# A minibinder against a Piscirickettsia MqsA family antitoxin

The target was a type II toxin-antitoxin system MqsA family antitoxin from Piscirickettsia.

Target sequence: MTKKTQCPLCGEFEVLRQTKAVTHTFKGHKLEVMQPGEYCGACGESILSPADLKATAKEIEQWRSEISGRLTPQDVKRIRNGLKLNQKEAGAIFGGGPNAFSRYENGLARIPKAVEFLFKMLDQYPNETTVRAVSSVINLSCLAFQSKKIKQANR

Starting binder sequence: MDIYEEAIELFGKGIEELVKKSPEVFKLAEKLAKEMKKMFKKMTEDEDDDEEEIKEILAYAAMVQYAILGEEYLELKKKQ

This is the structural model for those sequences.
């Protein structure tokens, strides 16, 4: 499609849908990705839809996580599969809800550091009984702390 | 005291009791403590982490350590 649309930033009718090489910088490292999006030929601004961002999110997050020593989207998926949990089960056990692990594994959200800590430990100690014990401890802690909150509020 | 501080205290005391029950559990606790300290340092070397995030990590660390030590103790009892 070659129809030009109006740029929301500069007002010129020079916006076209295309894919451009975009360089990301993180902790002194550089990554070049092919970013689909709308680009203004007048002012050079990019207009990226959620779909455009999703197209490159996993690649960028994989790269950033490798540099920072964090679990990558691929690592999260690997560890979850090794624990024999689907994404819904993992979200229920480790928090964030049924869509959380889909987002982590697609680079659309970064796994919280506390959950990453658990995943790194369970990766080293992958026994099924240990996973069930951790799940039970997490659930019991949530119930116990909710009970203490109710008692403190009622005093 | 917030929920994370309560978890750290609760599971810290549980770990203290578990390590008293056997030398094998104590040895595992020392190994885990070294590994977790190294991992925690790596994960928090970025100075942007706030106090609540640090407490959340520490709470989850206590929970997982307690669970691993508890399983070790139970496995040792089955062999006796």

All complex structures and all effects on binding described here were computed, not measured.

## Helix 2 and the edge of the interface

The binder changes K31V, M39E and E53Q together scored far below the starting design, which served as the initial reference. No reliable complex was predicted. Binder K31 and E53 had only grazed the target, whereas M39 had rested on target F117, K120 and M121. A carboxylate on that largely nonpolar surface was a plausible cause, although it was not tested alone.

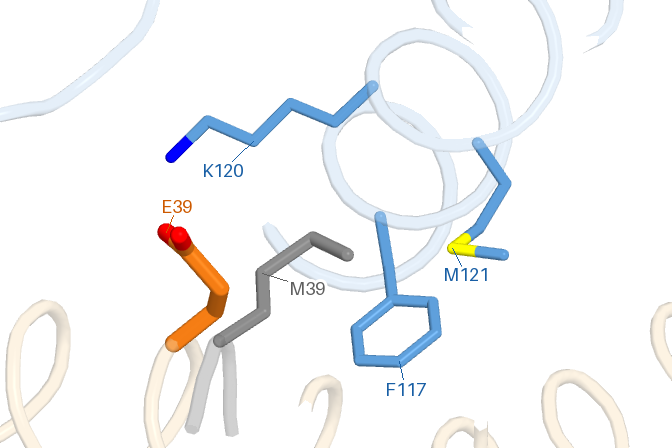
M39E, laid onto the earlier design's pose near target F117, K120 and M121, with the old side chain gray, the new one orange and target residues blue. Here and below, any dashes link polar atoms that lie close in one sampled model; some don't hold up in repeat predictions, and the text doesn't count them.

E71D left computed binding about the same and was not kept. In helix 3, the glutamate had touched target T129 and A133. The shorter aspartate retained T129 and exchanged A133 for a hydrogen bond to T130, apparently an even trade.

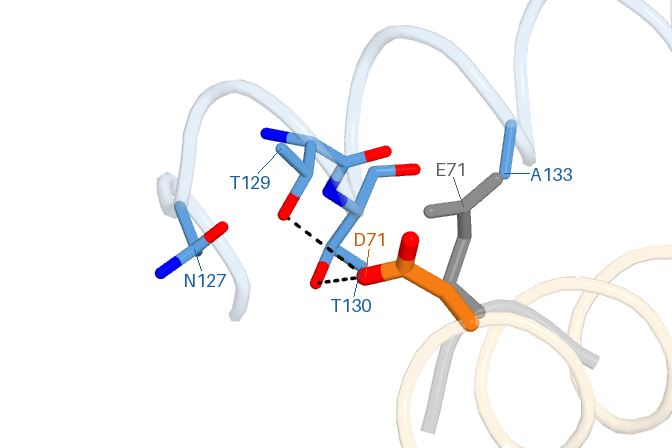
E71D with target N127, T129, T130 and A133.

With M43L, predicted binding was stronger, and this design became the reference. Like the methionine, leucine lay against target K113, E116 and F117, and the backbone hydrogen bond to K113 persisted. The contacts therefore did not explain the gain, though a less flexible side chain may have cost less to fix in place.

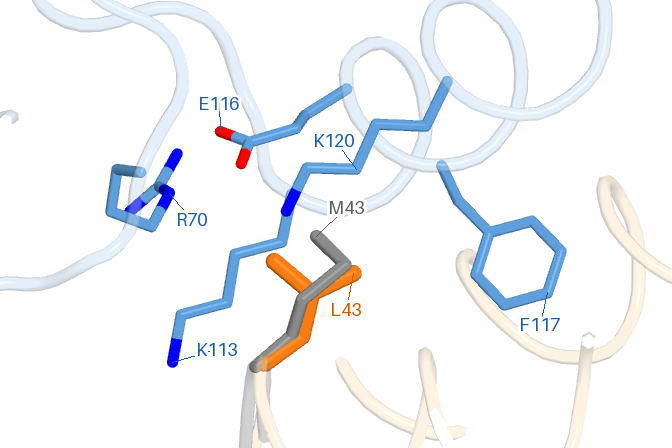
M43L with target R70, K113, E116, F117 and K120.

## Helix 3 along target A114 and L118

Computed binding went down when E47P, Y60R and M63I were combined. Proline removed a salt bridge between the binder's loop and target K113. Binder R60 kept the tyrosine's contacts with target A114 and L118 and hydrogen-bonded to the backbone of F94, while I63 still met V137. Either the lost charge pair or the lost aromatic ring could have been responsible.

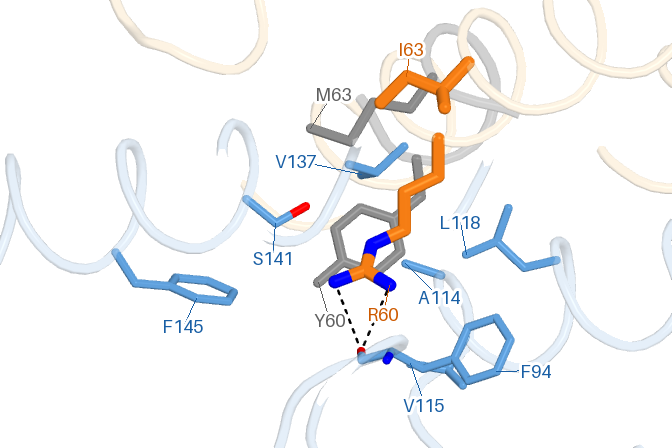
Y60R and M63I with target F94, A114, V115, L118, V137, S141 and F145.

Y60E alone made predicted binding much weaker. The tyrosine had covered target A114 and L118, but glutamate reached only L118, and a new contact between binder M63 and target I138 did not compensate. This nonpolar patch probably suited a broad, uncharged side chain better than a carboxylate, which is costly to strip of water.

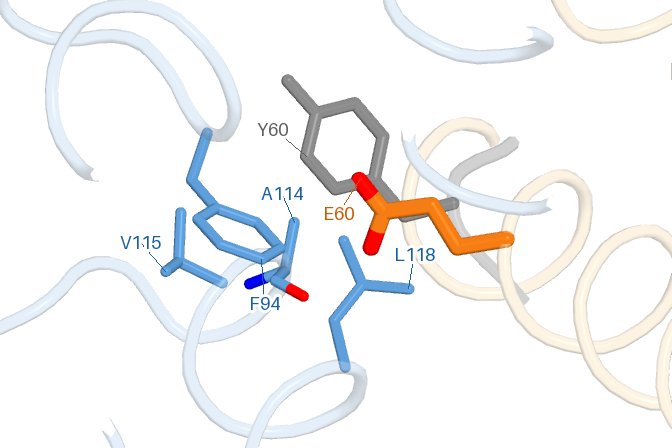
Y60E with target F94, A114, V115 and L118.

A design carrying E35D, F40L, Y60R and A61S scored far below the reference. Binder D35 preserved the hydrogen bond to target Y125, L40 and S61 both touched target F117, and binder Y4 gained target F145. Arginine at position 60 now lay on target L118 and F145, leaving A114. The result again suggested that charge was unwelcome there, but the polar serine beside F117 could also have contributed.

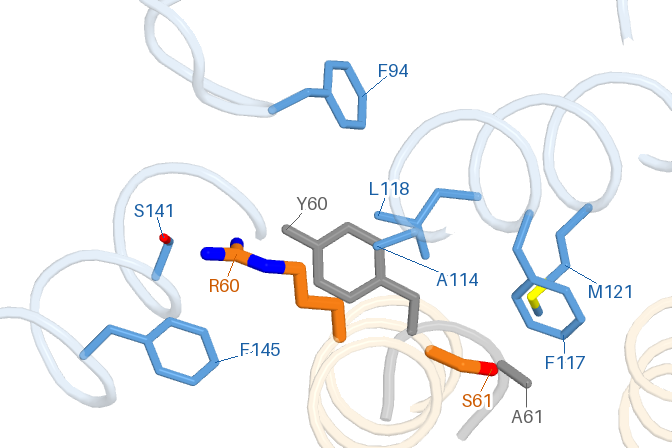
Y60R and A61S with target F94, A114, F117, L118, M121, S141 and F145.

Predicted binding was weaker with I57M, A61I and M63L. Binder position 57 kept target K113 and A114 but lost F117, while positions 61 and 63 stayed on F117 and V137, respectively. The binder shifted, gaining a salt bridge from its E47 to target R110 and losing the contact between its V64 and target L118. The bulkier I61 may have pushed helix 3 out of place.

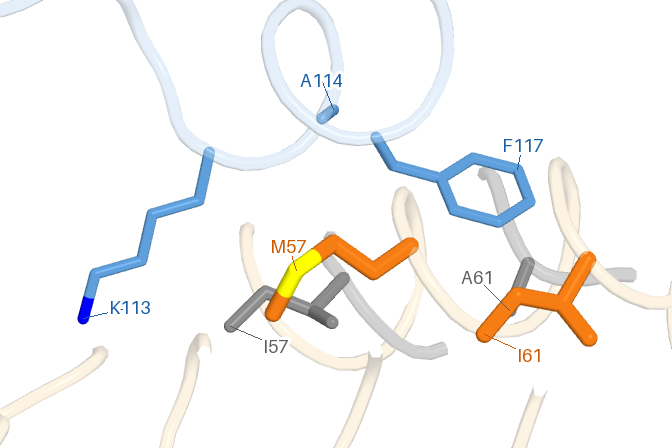
I57M and A61I with target K113, A114 and F117.

## The surface around target F117 and K113

F26D, M39K and L43F sent computed binding sharply down, and the complex could not be modelled with confidence. Binder F26 had made no consistent target contact, so aspartate there may have disturbed the binder's own fold. M39 and L43 had both pressed on target F117, where a new charge or a larger ring could each have fitted poorly.

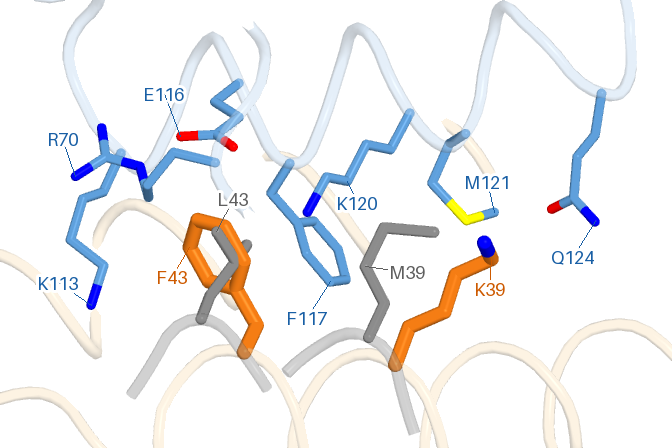
L43F and M39K with target R70, K113, E116, F117, K120, M121 and Q124.

The combination of L43Y, D49F, I57V and A67E scored well below the reference. Binder Y43 hydrogen-bonded to target E116 and the K113 backbone, and the backbone of binder D48 also bonded to K113. However, F49 could not replace the aspartate's salt bridge to K113, V57 lost that lysine, and E67 lost target A133 while placing a charge against V134. The binder moved, pulling its V64 off target L118 and its E71 off T129. The added hydrogen bonds apparently could not offset these losses.

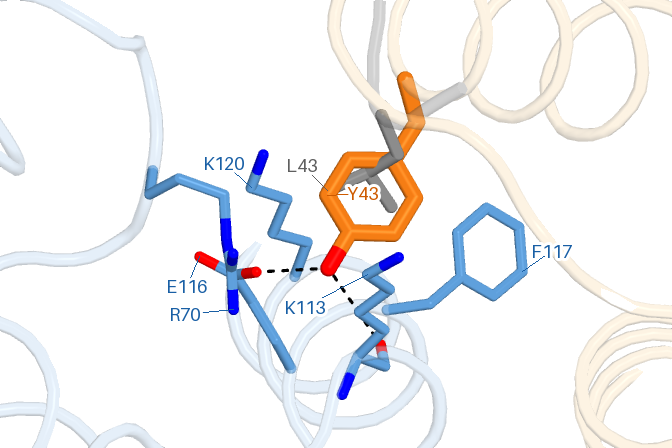
L43Y with target R70, K113, E116, F117 and K120.

M36S made little difference to predicted binding, and the reference was unchanged. Serine still touched target F117 but gave up the methionine's contact with M121. Helix 3 seemed to make up for this: binder V64 gained target F117 and L122, and binder I68 gained M121, although binder I57 lost F117.

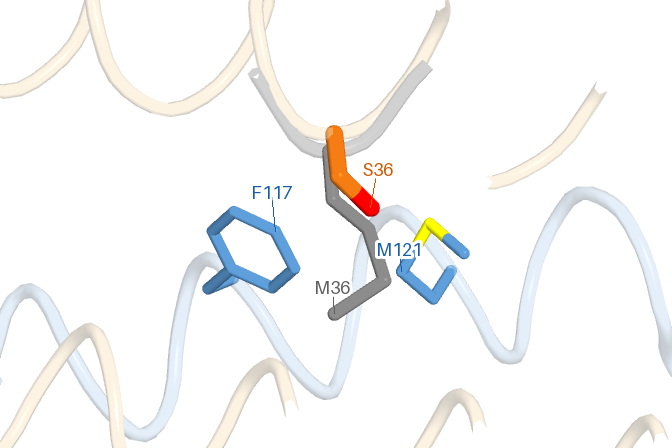
M36S with target F117 and M121.

Computed binding fell steeply with E6R, E35A, M36F and E56L, which yielded no dependable binding arrangement. The changes removed the acid that had paired binder position 6 with target K148 and the side chain that had hydrogen-bonded position 35 to target Y125. Phenylalanine may also have crowded target F117 and M121, and leucine replaced a polar neighbour of target A114. These effects could not be separated.

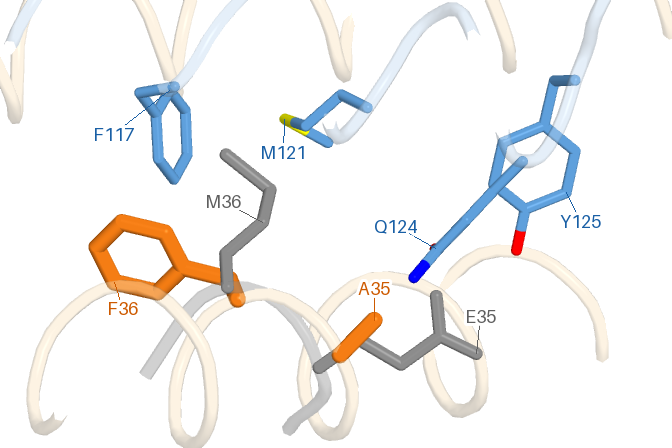
M36F and E35A with target F117, M121, Q124 and Y125.

Predicted binding was also far weaker with D46E, D49Q, E56R and A67L, and the binder's placement was uncertain. Binder D46 had made only a marginal contact with target K27, but D49 had formed a salt bridge with K113. Neutralizing it while adding arginine beside target A114 may have spoiled the charge match. Leucine also added bulk where alanine had met target A133 and V134.

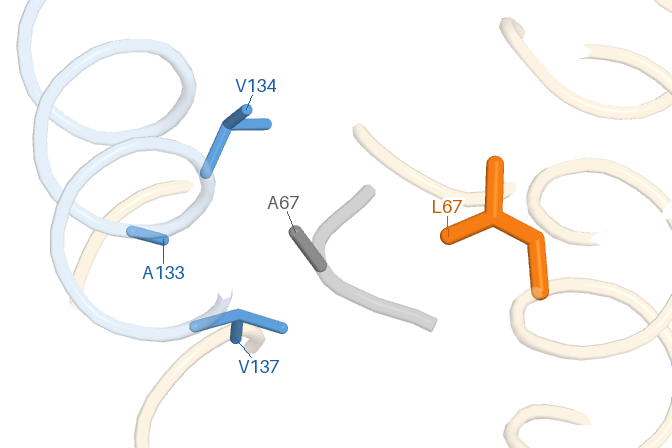
A67L, laid onto the earlier design's pose, with target A133, V134 and V137.

## The hydrophobic core and its flanks

M36S, E56Q and V64I together scored above the reference and were carried forward. Binder S36 touched target F117, and Q56 stayed on A114. I64 lay against target F117, L118, M121 and L122, whereas valine had met L118, M121 and V134. Binder M63 also gained L118, and binder I57 lost F117.

Because M36S alone had been neutral, the gain probably required one or both of the other changes. Isoleucine may have filled space vacated by the methionine, although M36S alone had already brought position 64 against F117 and L122.

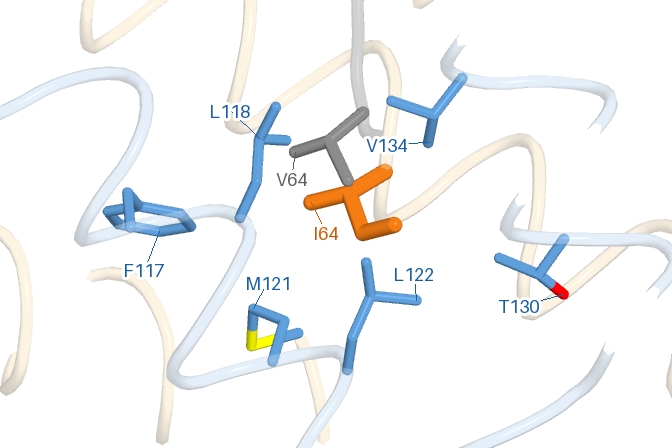
V64I with target F117, L118, M121, L122, T130 and V134.

With D46Y, Q56F and Y60F, computed binding went down a long way and no convincing complex emerged. Binder D46 had formed a salt bridge with target K27 in the reference, which tyrosine could not supply. The other changes put a ring beside target A114 and removed the hydroxyl from the side chain covering A114 and L118. Whether phenylalanine alone could serve at position 60 remained unknown.

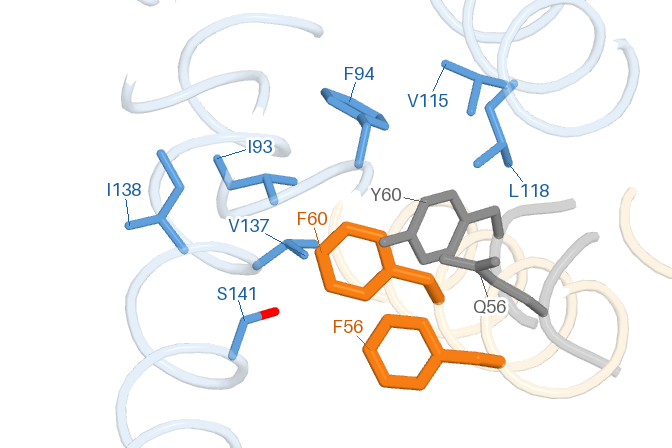
Y60F and Q56F with target I93, F94, V115, L118, V137, I138 and S141.

M63V scored about level with the reference and was not adopted at this point. Methionine had reached target L118, V137 and I138, while valine touched only V137. The longer side chain's extra contacts therefore seemed to contribute little.

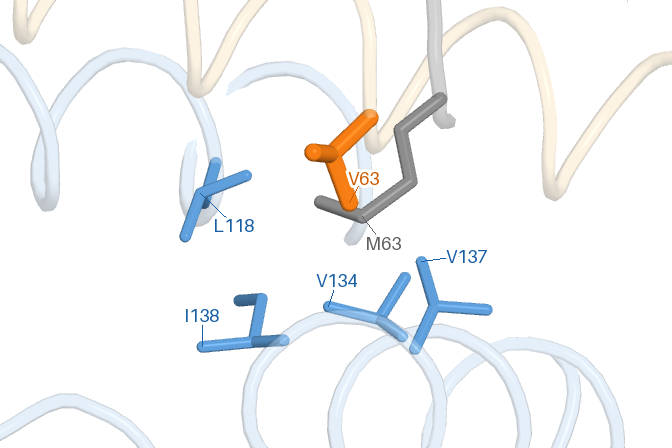
M63V with target L118, V134, V137 and I138.

F40D, L43I and E71Q gave much weaker predicted binding, with no trustworthy placement on the target. Binder F40 had only brushed target F117, but aspartate put a charge near that ring and may have loosened the binder's own core. Isoleucine altered the branching of a side chain that had rested on target E116 and F117. Binder E71, beside target T129, had tolerated a change earlier and seemed a less likely cause.

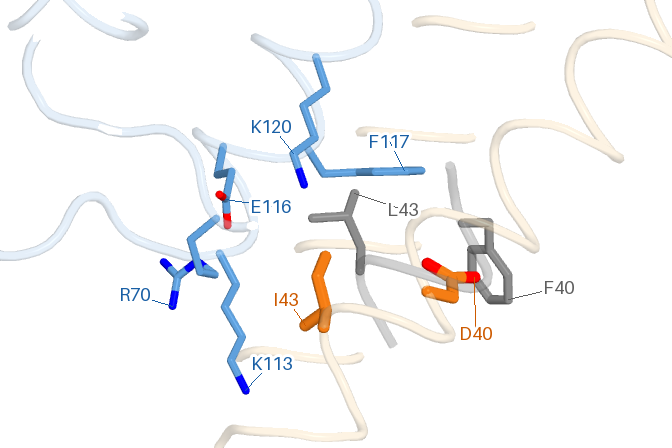
L43I and F40D with target R70, K113, E116, F117 and K120.

Computed binding went up with A7L, M39I, M63V and E71N, giving a new reference. In helix 1, L7 reached target V137, where alanine had lacked a consistent contact. I39 kept the methionine's partners, target F117, K120 and M121. V63 lay on target V134 and V137, giving up L118 and I138, and N71 only skimmed N127, T129 and T130. Binder L28 and L32 also gained target Y125 and M121, respectively. Broader nonpolar coverage was a plausible explanation, but no single change could be credited.

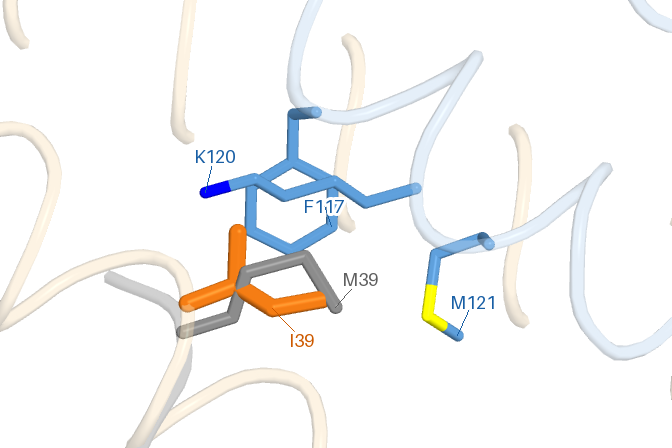
M39I with target F117, K120 and M121.

A67M left predicted binding essentially unchanged and was not retained. The alanine had touched target T130, and methionine met A133 instead. A flexible, uncharged side chain could apparently be accommodated here without benefit.

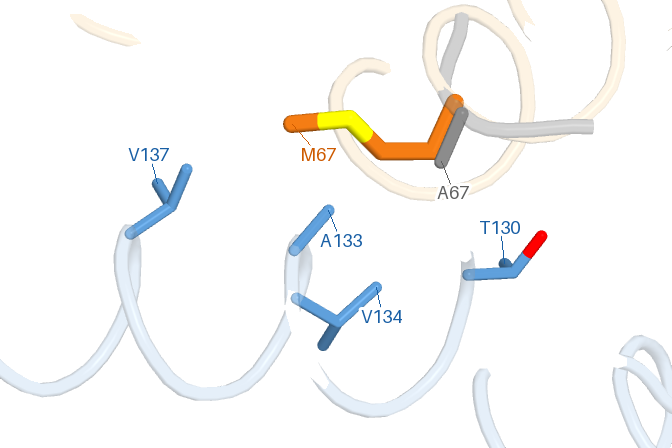
A67M with target T130, A133, V134 and V137.

## The assembled interface

The best design carried A7L, M36S, M39I, M43L, E56Q, M63V, V64I and E71N. It scored far above the starting design, and its interface was predicted with confidence.

Final binder sequence: MDIYEELIELFGKGIEELVKKSPEVFKLAEKLAKESKKIFKKLTEDEDDDEEEIKQILAYAAVIQYAILGNEYLELKKKQ

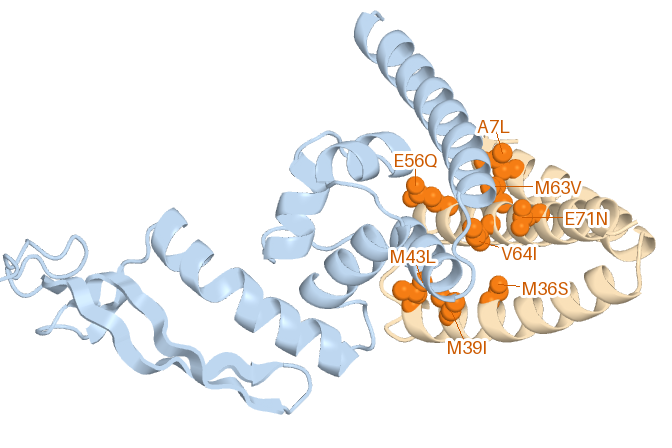
The final complex, with the target pale blue, the binder pale orange and side chains that differ from the start shown as orange spheres.

The predictions favored nonpolar coverage of target F117, L118, M121 and L122. Binder I39, L43 and I64 supplied medium-sized aliphatic side chains there, with small residues at 36 and 61. Y60 spanned target A114, L118 and I138. On the flanks, binder L7, F11 and V63 covered target V137, while L28, L32 and I68 met target Y125. In the binder's loop, acidic side chains paired with target lysines, D46 with K27, and D48 and D49 with K113.

The clearest change to avoid was glutamate at binder position 60. Designs with charge at 39 or 40, arginine at 60, an aromatic ring at 36 or 43, or no acid at 49 also scored lower, although each carried other changes too. Positions 63, 67 and 71 tolerated some variation. Overall, the predictions favored a close-fitting, uncharged core bordered by an acidic loop, and extra hydrogen bonds did not make up for disturbing it.